# Side-chain swaps in a nanobody designed against CutA

Target, the divalent-cation tolerance protein CutA from Bacillota: MKYCMIEVAFGIKKEANKAVDELLNKRLVASCQILESNSIWNWKQKREQSKEYIVLMKTQFYLQNKIYNVIKNIHSYECFEFAVFELSSCNEDYLNWIESETNK

Starting binder, a 118-residue nanobody (VHH): EVQLQESGGGLVQAGGSLRLSCAASGSTISTKSIGWYRQAPGKQREVVAVIKSDGGASYVDSVKGRFTISRDNAKNTVYLQMNSLKPEDTAVYYCNVAASLGIGYDEWGKGTLVTVSS

Predicted complex (target, then binder):
């Protein structure tokens, strides 16, 4: 069984909150953390930055496509950051909890 | 390629209303999520409202209930109706494709200045 953290960026806080609520209710994620960020990048040779809300999710790896589809339906942005990080190690109590809360 | 032009800004007293227009040329925006953004002097540009291709709208808390974003696909145009304006709404307003990290942005236009006097 593989476990992961998934990272998603939102521009609008209420959309991040809605996504977290729906994913938890559907048992697609075990937990979420919402962080504010100052996102910074280059676009057409200009430095851009924006306030964003980063959602960090802990779940089982095989659920990532279902999670993406839920987020895409909520996210208002045309394109958005969705990144999956496989957990190379994690304490067993937490892995057991992830499995028990997301067994679909 | 699509070009977006903002218009409809001006000077208005607090409590007043303005309607901003984001007119697209070159190609259709009917399939795109479009955002209105604003930048006050000395501050970062921030999103205020986004409209999806299906007409679904999202707002930041500071404008919810006062601003309404809408689209007219026949005119290839997105609007921002701003009611109950406050001095803190004073900014240059821009429209663009709503995207994280600029992925899929068009070139930023000159924007349209909104000044709300007390």
């Amino acid at each position: 069984m593989k476990y992961c953290m998934i990272e998603v960026a939102f521009g609008i806080k209420k959309e991040a909150n809605k996504a977290v609520d729906e994913l938890l209710n559907k048992r697609l994620v075990a937990s979420c953390q919402i962080l504010e960020s100052n996102s910074i990048w280059n676009w057409k040779q200009k430095r851009e930055q924006s306030k964003e809300y980063i959602v960090l999710m802990k779940t089982q790896f095989y659920l990532q496509n279902k999670i993406y589809n839920v987020i895409k339906n909520i996210h208002s942005y045309e394109c958005f950051e969705f990144a999956v990080f496989e957990l190379s190690s994690c304490n067993e109590d937490y892995l057991n909890w992830i499995e028990s809360e997301t067994n679909k | 390629e699509v070009q977006l032009q903002e218009s409809g800004g001006g000077l208005v007293q607090a409590g007043g209303s303005l309607r901003l227009s984001c007119a697209a040329s070159g190609s259709t925006i009917s399939t795109k999520s479009i955002g209105w953004y604003r930048q006050a002097p000395g501050k970062q540009r921030e999103v205020v409202a986004v409209i999806k291709s299906d007409g679904g709208a999202s707002y930041v808390d500071s404008v919810k209930g006062r601003f309404t974003i809408s689209r007219d696909n026949a005119k290839n145009t997105v609007y921002l109706q701003m009611n109950s304006l406050k001095p803190e709404d004073t900014a240059v307003y821009y429209c663009n494709v709503a995207a994280s990290l600029g992925i899929g942005y068009d070139e930023w236009g000159k924007g349209t200045l909104v000044t709300v006097s007390s």

The site combines a CutA loop running from His75 to Glu81, a strand bearing Trp41 and Trp43, and the nearby Glu52. The binder's CDR3 lies along the loop and reaches the tryptophans, while CDR1 and CDR2 meet the loop around CutA Ser76 and Glu78. Target residues are labelled CutA; all others belong to the binder. Numbering is sequential along each chain and follows no antibody scheme.

None of these binders has been made or tested, and all structures and outcomes are computed. Each round modifies the best design so far, called the parent.

## Round 1: p.Ser100Ala

This swap is predicted to destabilize the complex. In the parent, CDR3 Ser100 hydrogen-bonds to CutA Glu52, packs against CutA Tyr77 and Phe80, and pairs its backbone with CutA Cys79. Alanine lacks the hydroxyl, which may help position this version of CDR3, but the variant cannot be placed reliably enough to check.

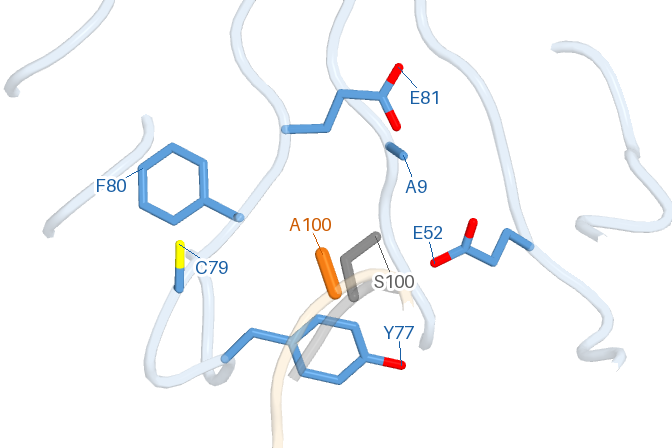
The p.Ser100Ala swap near CutA Glu52, Tyr77 and Cys79, with the old side chain gray, the new one orange and target residues blue. Only one of the repeated predictions is pictured each time, with dashes for its possible hydrogen bonds; the discussion ignores those that don't recur across predictions.

## Round 2: p.Ala98Met

With this swap, predicted binding deteriorates. Ala98 in CDR3 rests against CutA Tyr77 and shares a backbone hydrogen bond with CutA Glu78. So close an approach probably leaves little room for methionine, although the variant's position is too uncertain to show a clash.

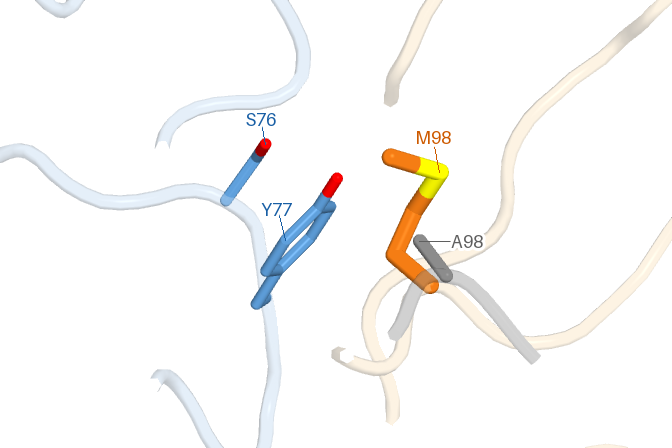
The p.Ala98Met swap beside CutA Ser76 and Tyr77.

## Round 3: p.Tyr105Leu

The p.Tyr105Leu variant is predicted to bind about as well as the parent. Leucine takes over tyrosine's packing against CutA Trp43, while Ser100 loses touch with CutA Phe80. An aromatic ring seems unnecessary at this CDR3 position. Without a gain, the parent stays.

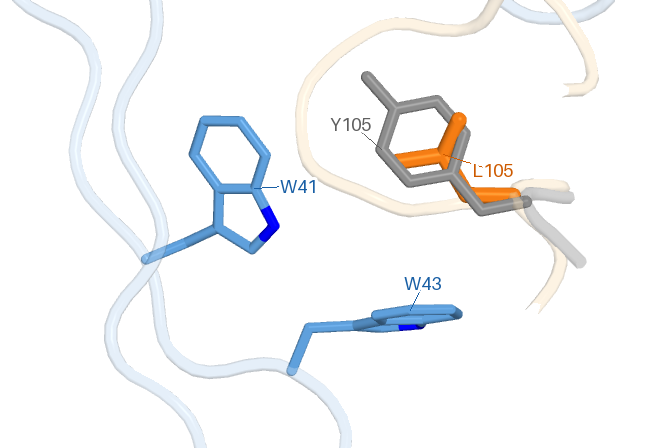
The p.Tyr105Leu swap near CutA Trp41 and Trp43.

## Round 4: p.Ala99Gly and p.Glu107Asp

This CDR3 variant is expected to bind about as avidly as the parent, which is retained. Residue 99 only grazes CutA Tyr77 and Cys79 in either form. Asp107 keeps the salt bridge to CutA Lys44 and also packs against it, so the shorter acid still reaches.

Elsewhere, Ser53 gains a hydrogen bond to CutA Glu78, and Ser100 gains one to the CutA Ala9 backbone. These may offset the loss of Val50 packing on CutA Ile12, and of the Ser33 backbone bond and Val97 packing at CutA Glu78.

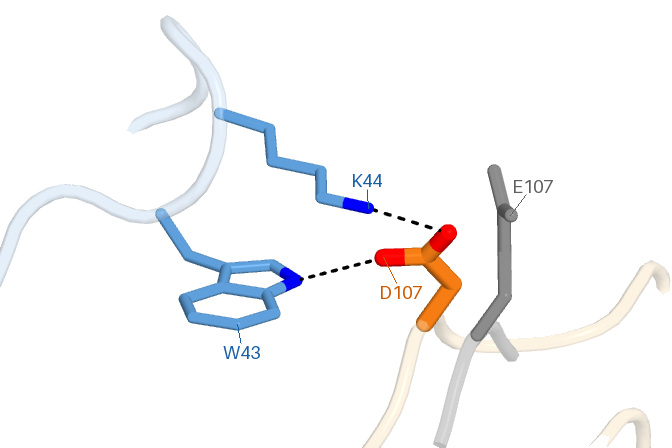
The p.Glu107Asp swap near CutA Trp43 and Lys44.

## Round 5: p.Lys32Tyr

After this swap, the binder is expected to lose affinity. Lys32 in CDR1 makes only marginal contact with CutA Glu78, and the variant has no dependable placement. Losing a positive charge near that acid could matter, as could the ring's bulk, but the contacts do not settle the cause.

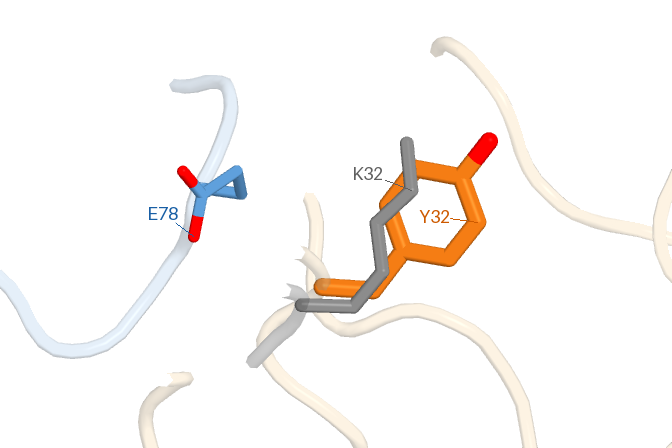
The p.Lys32Tyr swap near CutA Glu78.

## Round 6: p.Thr31Glu and p.Gly102Lys

Together these swaps are predicted to destabilize the complex, and no clear binding arrangement emerges. In the parent, CDR1 Thr31 skims CutA Glu78, and CDR3 Gly102 skims CutA Trp41 and Trp43. Glutamate might be repelled by its acidic neighbor, and lysine might restrict a loop that relies on glycine. Neither effect is isolated.

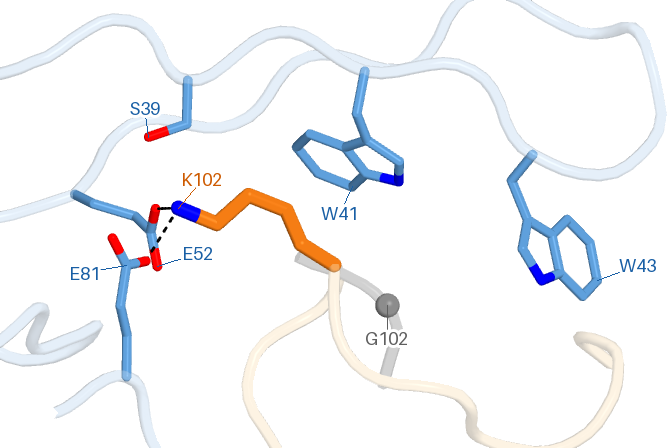
The p.Gly102Lys swap near CutA Trp41, Trp43, Glu52 and Glu81.

## Round 7: p.Leu101Gly and p.Tyr105Ala

With both CDR3 side chains trimmed, predicted binding holds steady, and the parent stays. Leu101 packs against CutA Trp41 and bonds to it through its backbone, whereas Gly101 merely brushes CutA Glu52 and Glu81. Residue 105 trades packing on CutA Trp43 for CutA Glu48.

The binder also shifts, which may compensate. It gains hydrogen bonds from Ser33 to CutA Glu78 and from Lys52 to the CutA Lys72 backbone, and Val47 replaces Val50 against CutA Ile12. Gln44 leaves CutA Gln49, and Ser58 loses its bond to CutA Glu15.

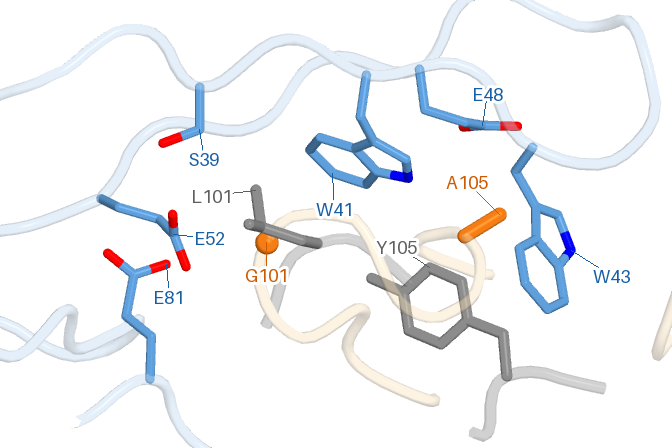
The p.Leu101Gly and p.Tyr105Ala swaps near CutA Trp41, Trp43, Glu48, Glu52 and Glu81.

## Round 8: p.Ser33Leu and p.Asp106Asn

This variant is predicted to bind worse, and its placement is unresolved. CDR1 Ser33 hydrogen-bonds to the CutA Ser76 backbone, and both packs against and bonds to CutA Glu78. CDR3 Asp106 hardly contacts CutA Trp43. Putting a bulky nonpolar group in the serine's polar niche is a plausible cause, though the swaps are not separated.

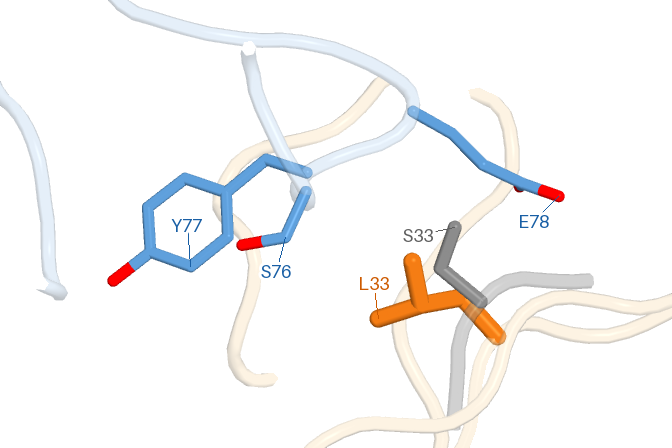
The p.Ser33Leu swap beside CutA Ser76, Tyr77 and Glu78.

## Round 9: p.Lys52Gln and p.Ser58Tyr

This CDR2 variant is predicted to bind less avidly than the parent. Lys52 hydrogen-bonds to the CutA Asn73 backbone and packs against CutA Ser76, while Ser58 bonds to CutA Glu15. Glutamine is shorter and uncharged, and tyrosine carries its hydroxyl much farther out. Either could disrupt these bonds, but the modelled complex is too uncertain to tell.

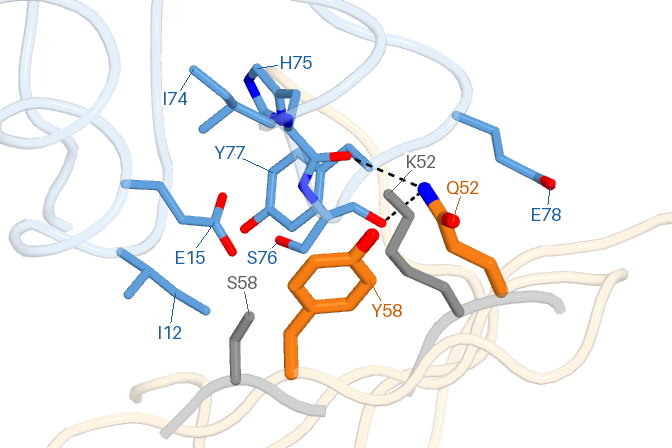
The p.Lys52Gln and p.Ser58Tyr swaps near CutA Glu15, Ser76 and Tyr77.

## Round 10: p.Leu101Ile and p.Asp106Tyr

After these swaps, the binder is expected to gain affinity, and it becomes the parent. Ile101 preserves leucine's packing and backbone hydrogen bond with CutA Trp41. Tyr106, like aspartate, only grazes CutA Trp43. The contacts therefore do not explain the gain. Removing a negative charge near an acidic site might help, but neither swap can be credited alone.

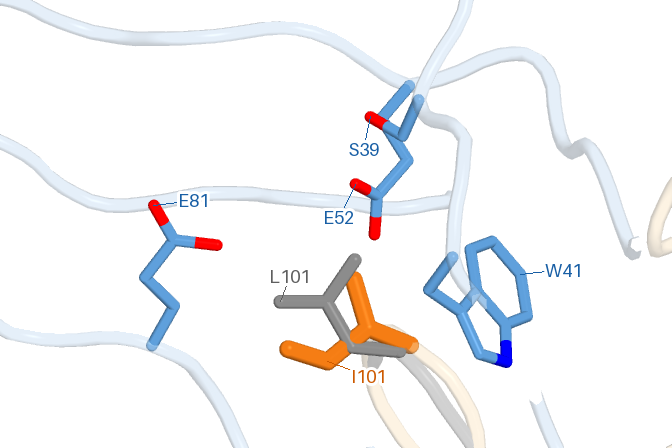
The p.Leu101Ile swap near CutA Trp41, Glu52 and Glu81.

## Round 11: p.Gly102Tyr

This swap is predicted to destabilize the complex severely. Gly102 makes little contact with CutA Trp41 and Trp43, and the tyrosine variant finds no convincing position on the target. Glycine permits backbone angles that other residues disfavor, so its value may lie in shaping CDR3.

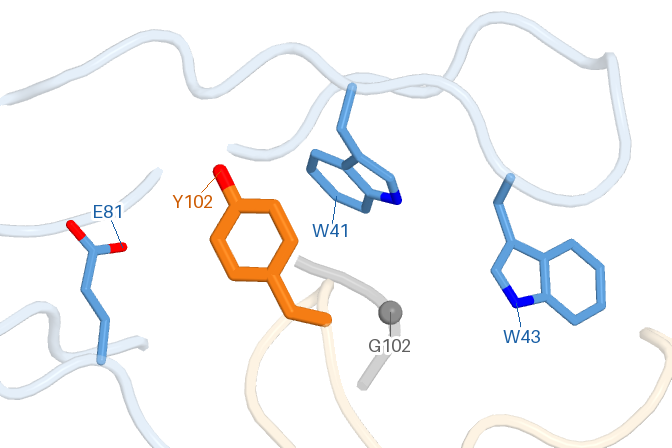
The p.Gly102Tyr variant laid onto the earlier design's pose, near CutA Trp41, Trp43 and Glu81.

## Round 12: p.Ile101Arg

With this swap, predicted binding improves, and the variant becomes the parent. Arg101 keeps the packing and backbone hydrogen bond with CutA Trp41 and adds salt bridges to CutA Glu52 and Glu81. Arginine appears to suit this mixed surface because its long side chain can lie against the ring while its charged tip reaches the acids. Elsewhere, framework Lys64 now packs against CutA Lys14, and Ser100 loses contact with CutA Phe80.

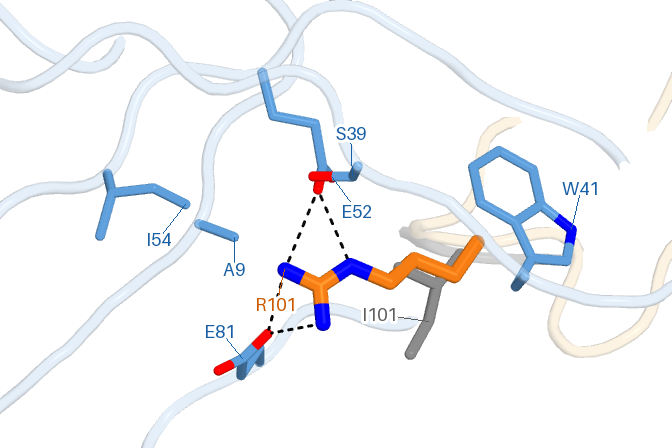
The p.Ile101Arg swap among CutA Trp41, Glu52 and Glu81.

## Round 13: p.Ala99Thr

The p.Ala99Thr variant is predicted to bind better and is carried forward. Alanine only brushes CutA Tyr77, Glu78 and Cys79, whereas threonine hydrogen-bonds to the CutA Cys79 backbone. Its hydroxyl probably reinforces the backbone pairing that residues 98 and 100 already make with this loop.

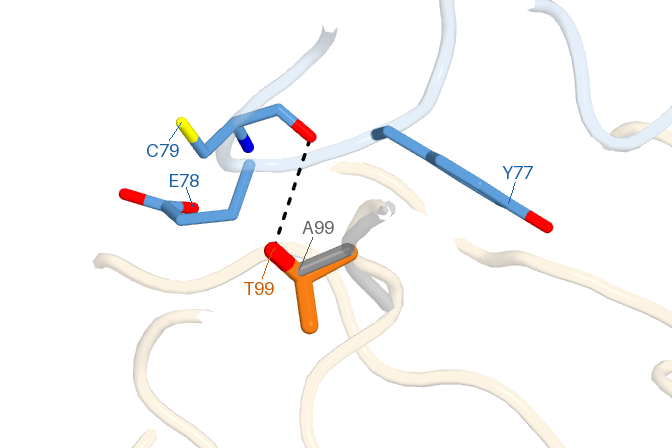
The p.Ala99Thr swap beside CutA Tyr77, Glu78 and Cys79.

## Round 14: p.Gly102Tyr

This variant is expected to bind far less avidly than the current parent. This time tyrosine is seen packing against CutA Trp41 and Trp43, which glycine scarcely touches. The added contact does not explain the loss. As in round 11, a cost to the shape of CDR3 is a reasonable inference.

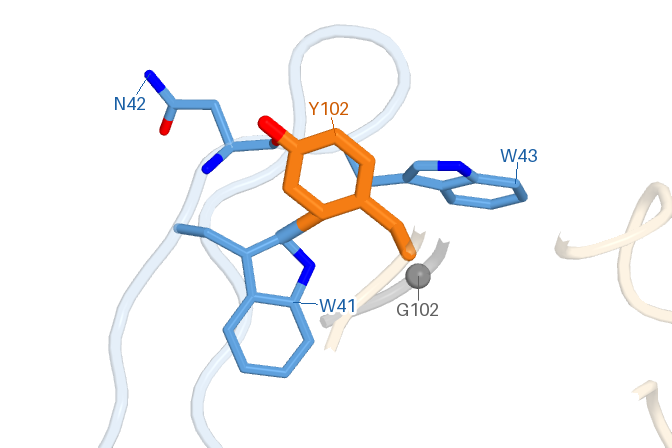
The p.Gly102Tyr swap near CutA Trp41, Asn42 and Trp43.

## Round 15: p.Lys32Leu and p.Tyr106Asn

After these swaps, a large loss of affinity is expected. In this parent Lys32 packs against CutA Glu78, and leucine nearly loses that contact. Residue 106 remains marginal to CutA Trp43. Together with round 5, this suggests a preference for lysine near the acid, although removing Tyr106 may also contribute.

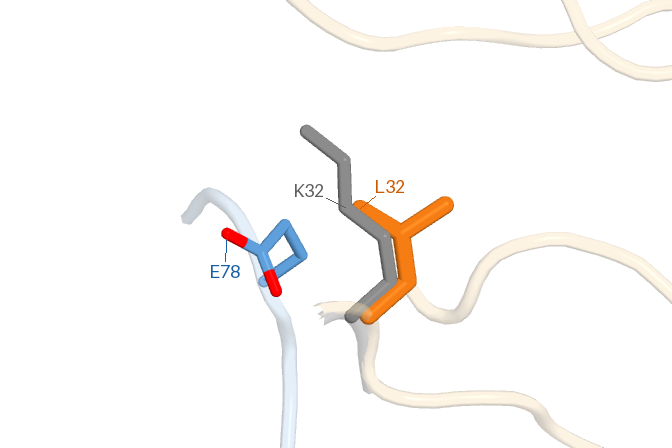
The p.Lys32Leu swap near CutA Glu78.

## Round 16: p.Ser100Ala and p.Gly102Tyr

This pair is predicted to destabilize the complex. Ala100 keeps the backbone pairing with CutA Cys79 but loses the bond to CutA Glu52. Tyr102 packs against CutA Trp41, Trp43 and Glu48, and hydrogen-bonds to the last. Ser33 gains a bond to CutA Glu78 as Lys32 loses its packing there. The decline is milder than in round 14, but again the tyrosine's new contacts bring no net benefit.

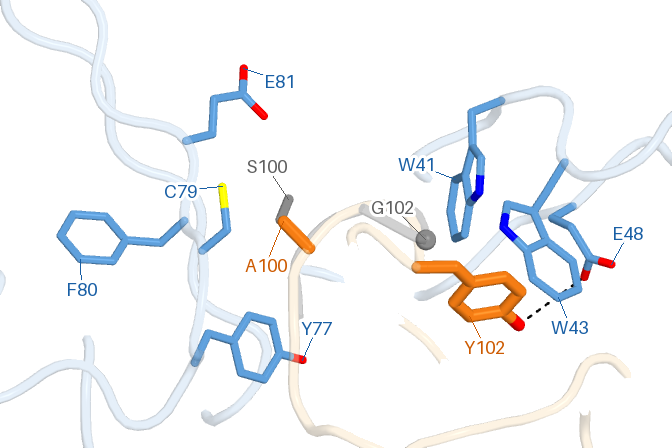
The p.Ser100Ala and p.Gly102Tyr swaps near CutA Trp41, Trp43, Glu48 and Cys79.

## Round 17: p.Thr99Ala and p.Ile103Leu

With these CDR3 swaps, predicted binding deteriorates. Ala99 gives up the hydrogen bond to the CutA Cys79 backbone, and Ser100 loses its bond to CutA Glu52. Leu103 packs against CutA Cys79 as isoleucine does. Since round 13 isolates the benefit of threonine, its removal is the likelier cause, though leucine is not cleared.

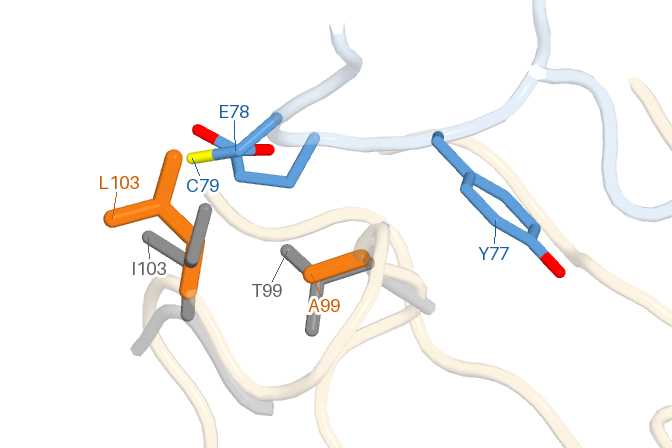
The p.Thr99Ala and p.Ile103Leu swaps beside CutA Tyr77, Glu78 and Cys79.

## Round 18: p.Ser100Ala

This variant is predicted to bind about as well as the parent, which stays. The hydrogen bond to CutA Glu52 disappears, while backbone pairing with CutA Cys79 persists. The contrast with round 1 suggests that the hydroxyl matters less now, perhaps because Arg101 engages the same acid and Thr99 helps secure the loop.

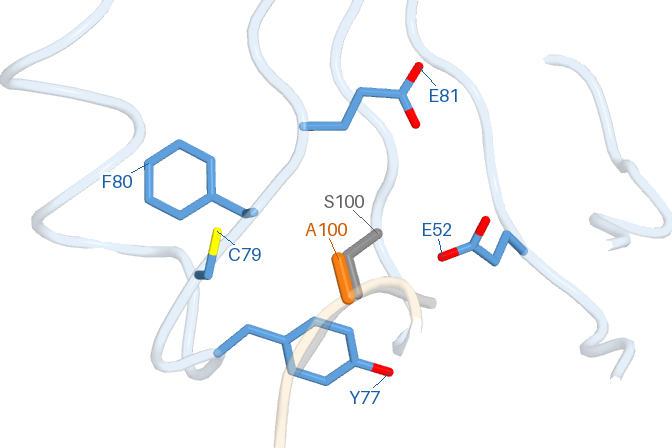
The p.Ser100Ala swap near CutA Glu52, Tyr77 and Cys79.

## Round 19: p.Tyr105Leu

This variant is expected to bind about as avidly as the parent and is not adopted. As in round 3, leucine maintains packing against CutA Trp43. Ser100 loses its bond to CutA Glu52, and Arg101 its backbone bond to CutA Trp41, without an evident net cost.

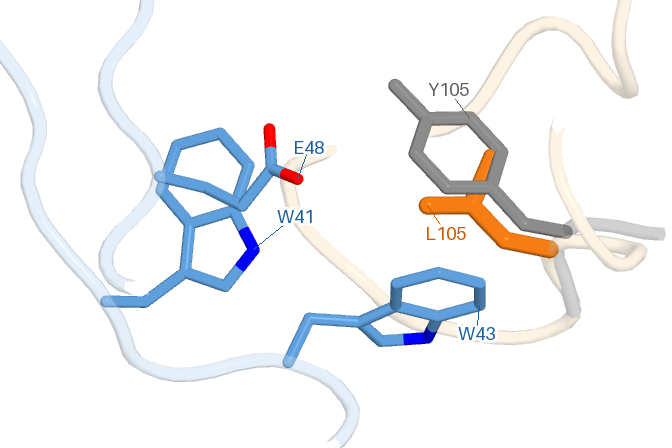
The p.Tyr105Leu swap near CutA Trp41, Trp43 and Glu48.

## The final design

The best design comes from round 13 and differs from the start by p.Ala99Thr, p.Leu101Arg and p.Asp106Tyr. It is predicted to bind far better than the starting nanobody, with moderate confidence in the modelled interface.

Final binder: EVQLQESGGGLVQAGGSLRLSCAASGSTISTKSIGWYRQAPGKQREVVAVIKSDGGASYVDSVKGRFTISRDNAKNTVYLQMNSLKPEDTAVYYCNVATSRGIGYYEWGKGTLVTVSS

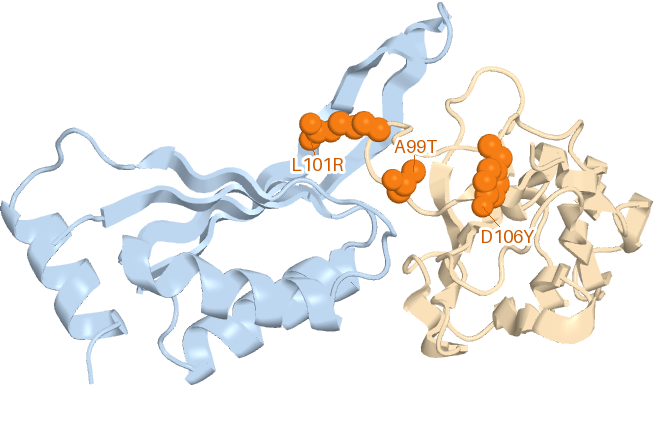
The whole final complex, with CutA pale blue, the binder pale orange and side chains that differ from the start as orange spheres.

## What CutA wants from a binder

The predictions favor a CDR3 that pairs closely with the backbone of CutA Glu78 and Cys79, using small Ala98 and the hydroxyl of Thr99. At 101 they favor arginine, which covers CutA Trp41 and reaches CutA Glu52 and Glu81. Glycine is preferred at 102, and lysine at 32, near CutA Glu78.

Ser33, Lys52 and Ser58 supply supporting hydrogen bonds, and Tyr106 accompanies a predicted gain, but each is changed only alongside another residue. There is latitude at 105, where leucine or tyrosine packs against CutA Trp43, and apparently at 107, where either acid pairs with CutA Lys44. Position 100 accepts serine or alanine in the final design, though the starting design prefers serine.

The predictions argue against bulk at 98, against uncharged replacements for Lys32, and especially against tyrosine at 102, even when it adds contact with the target's tryptophans.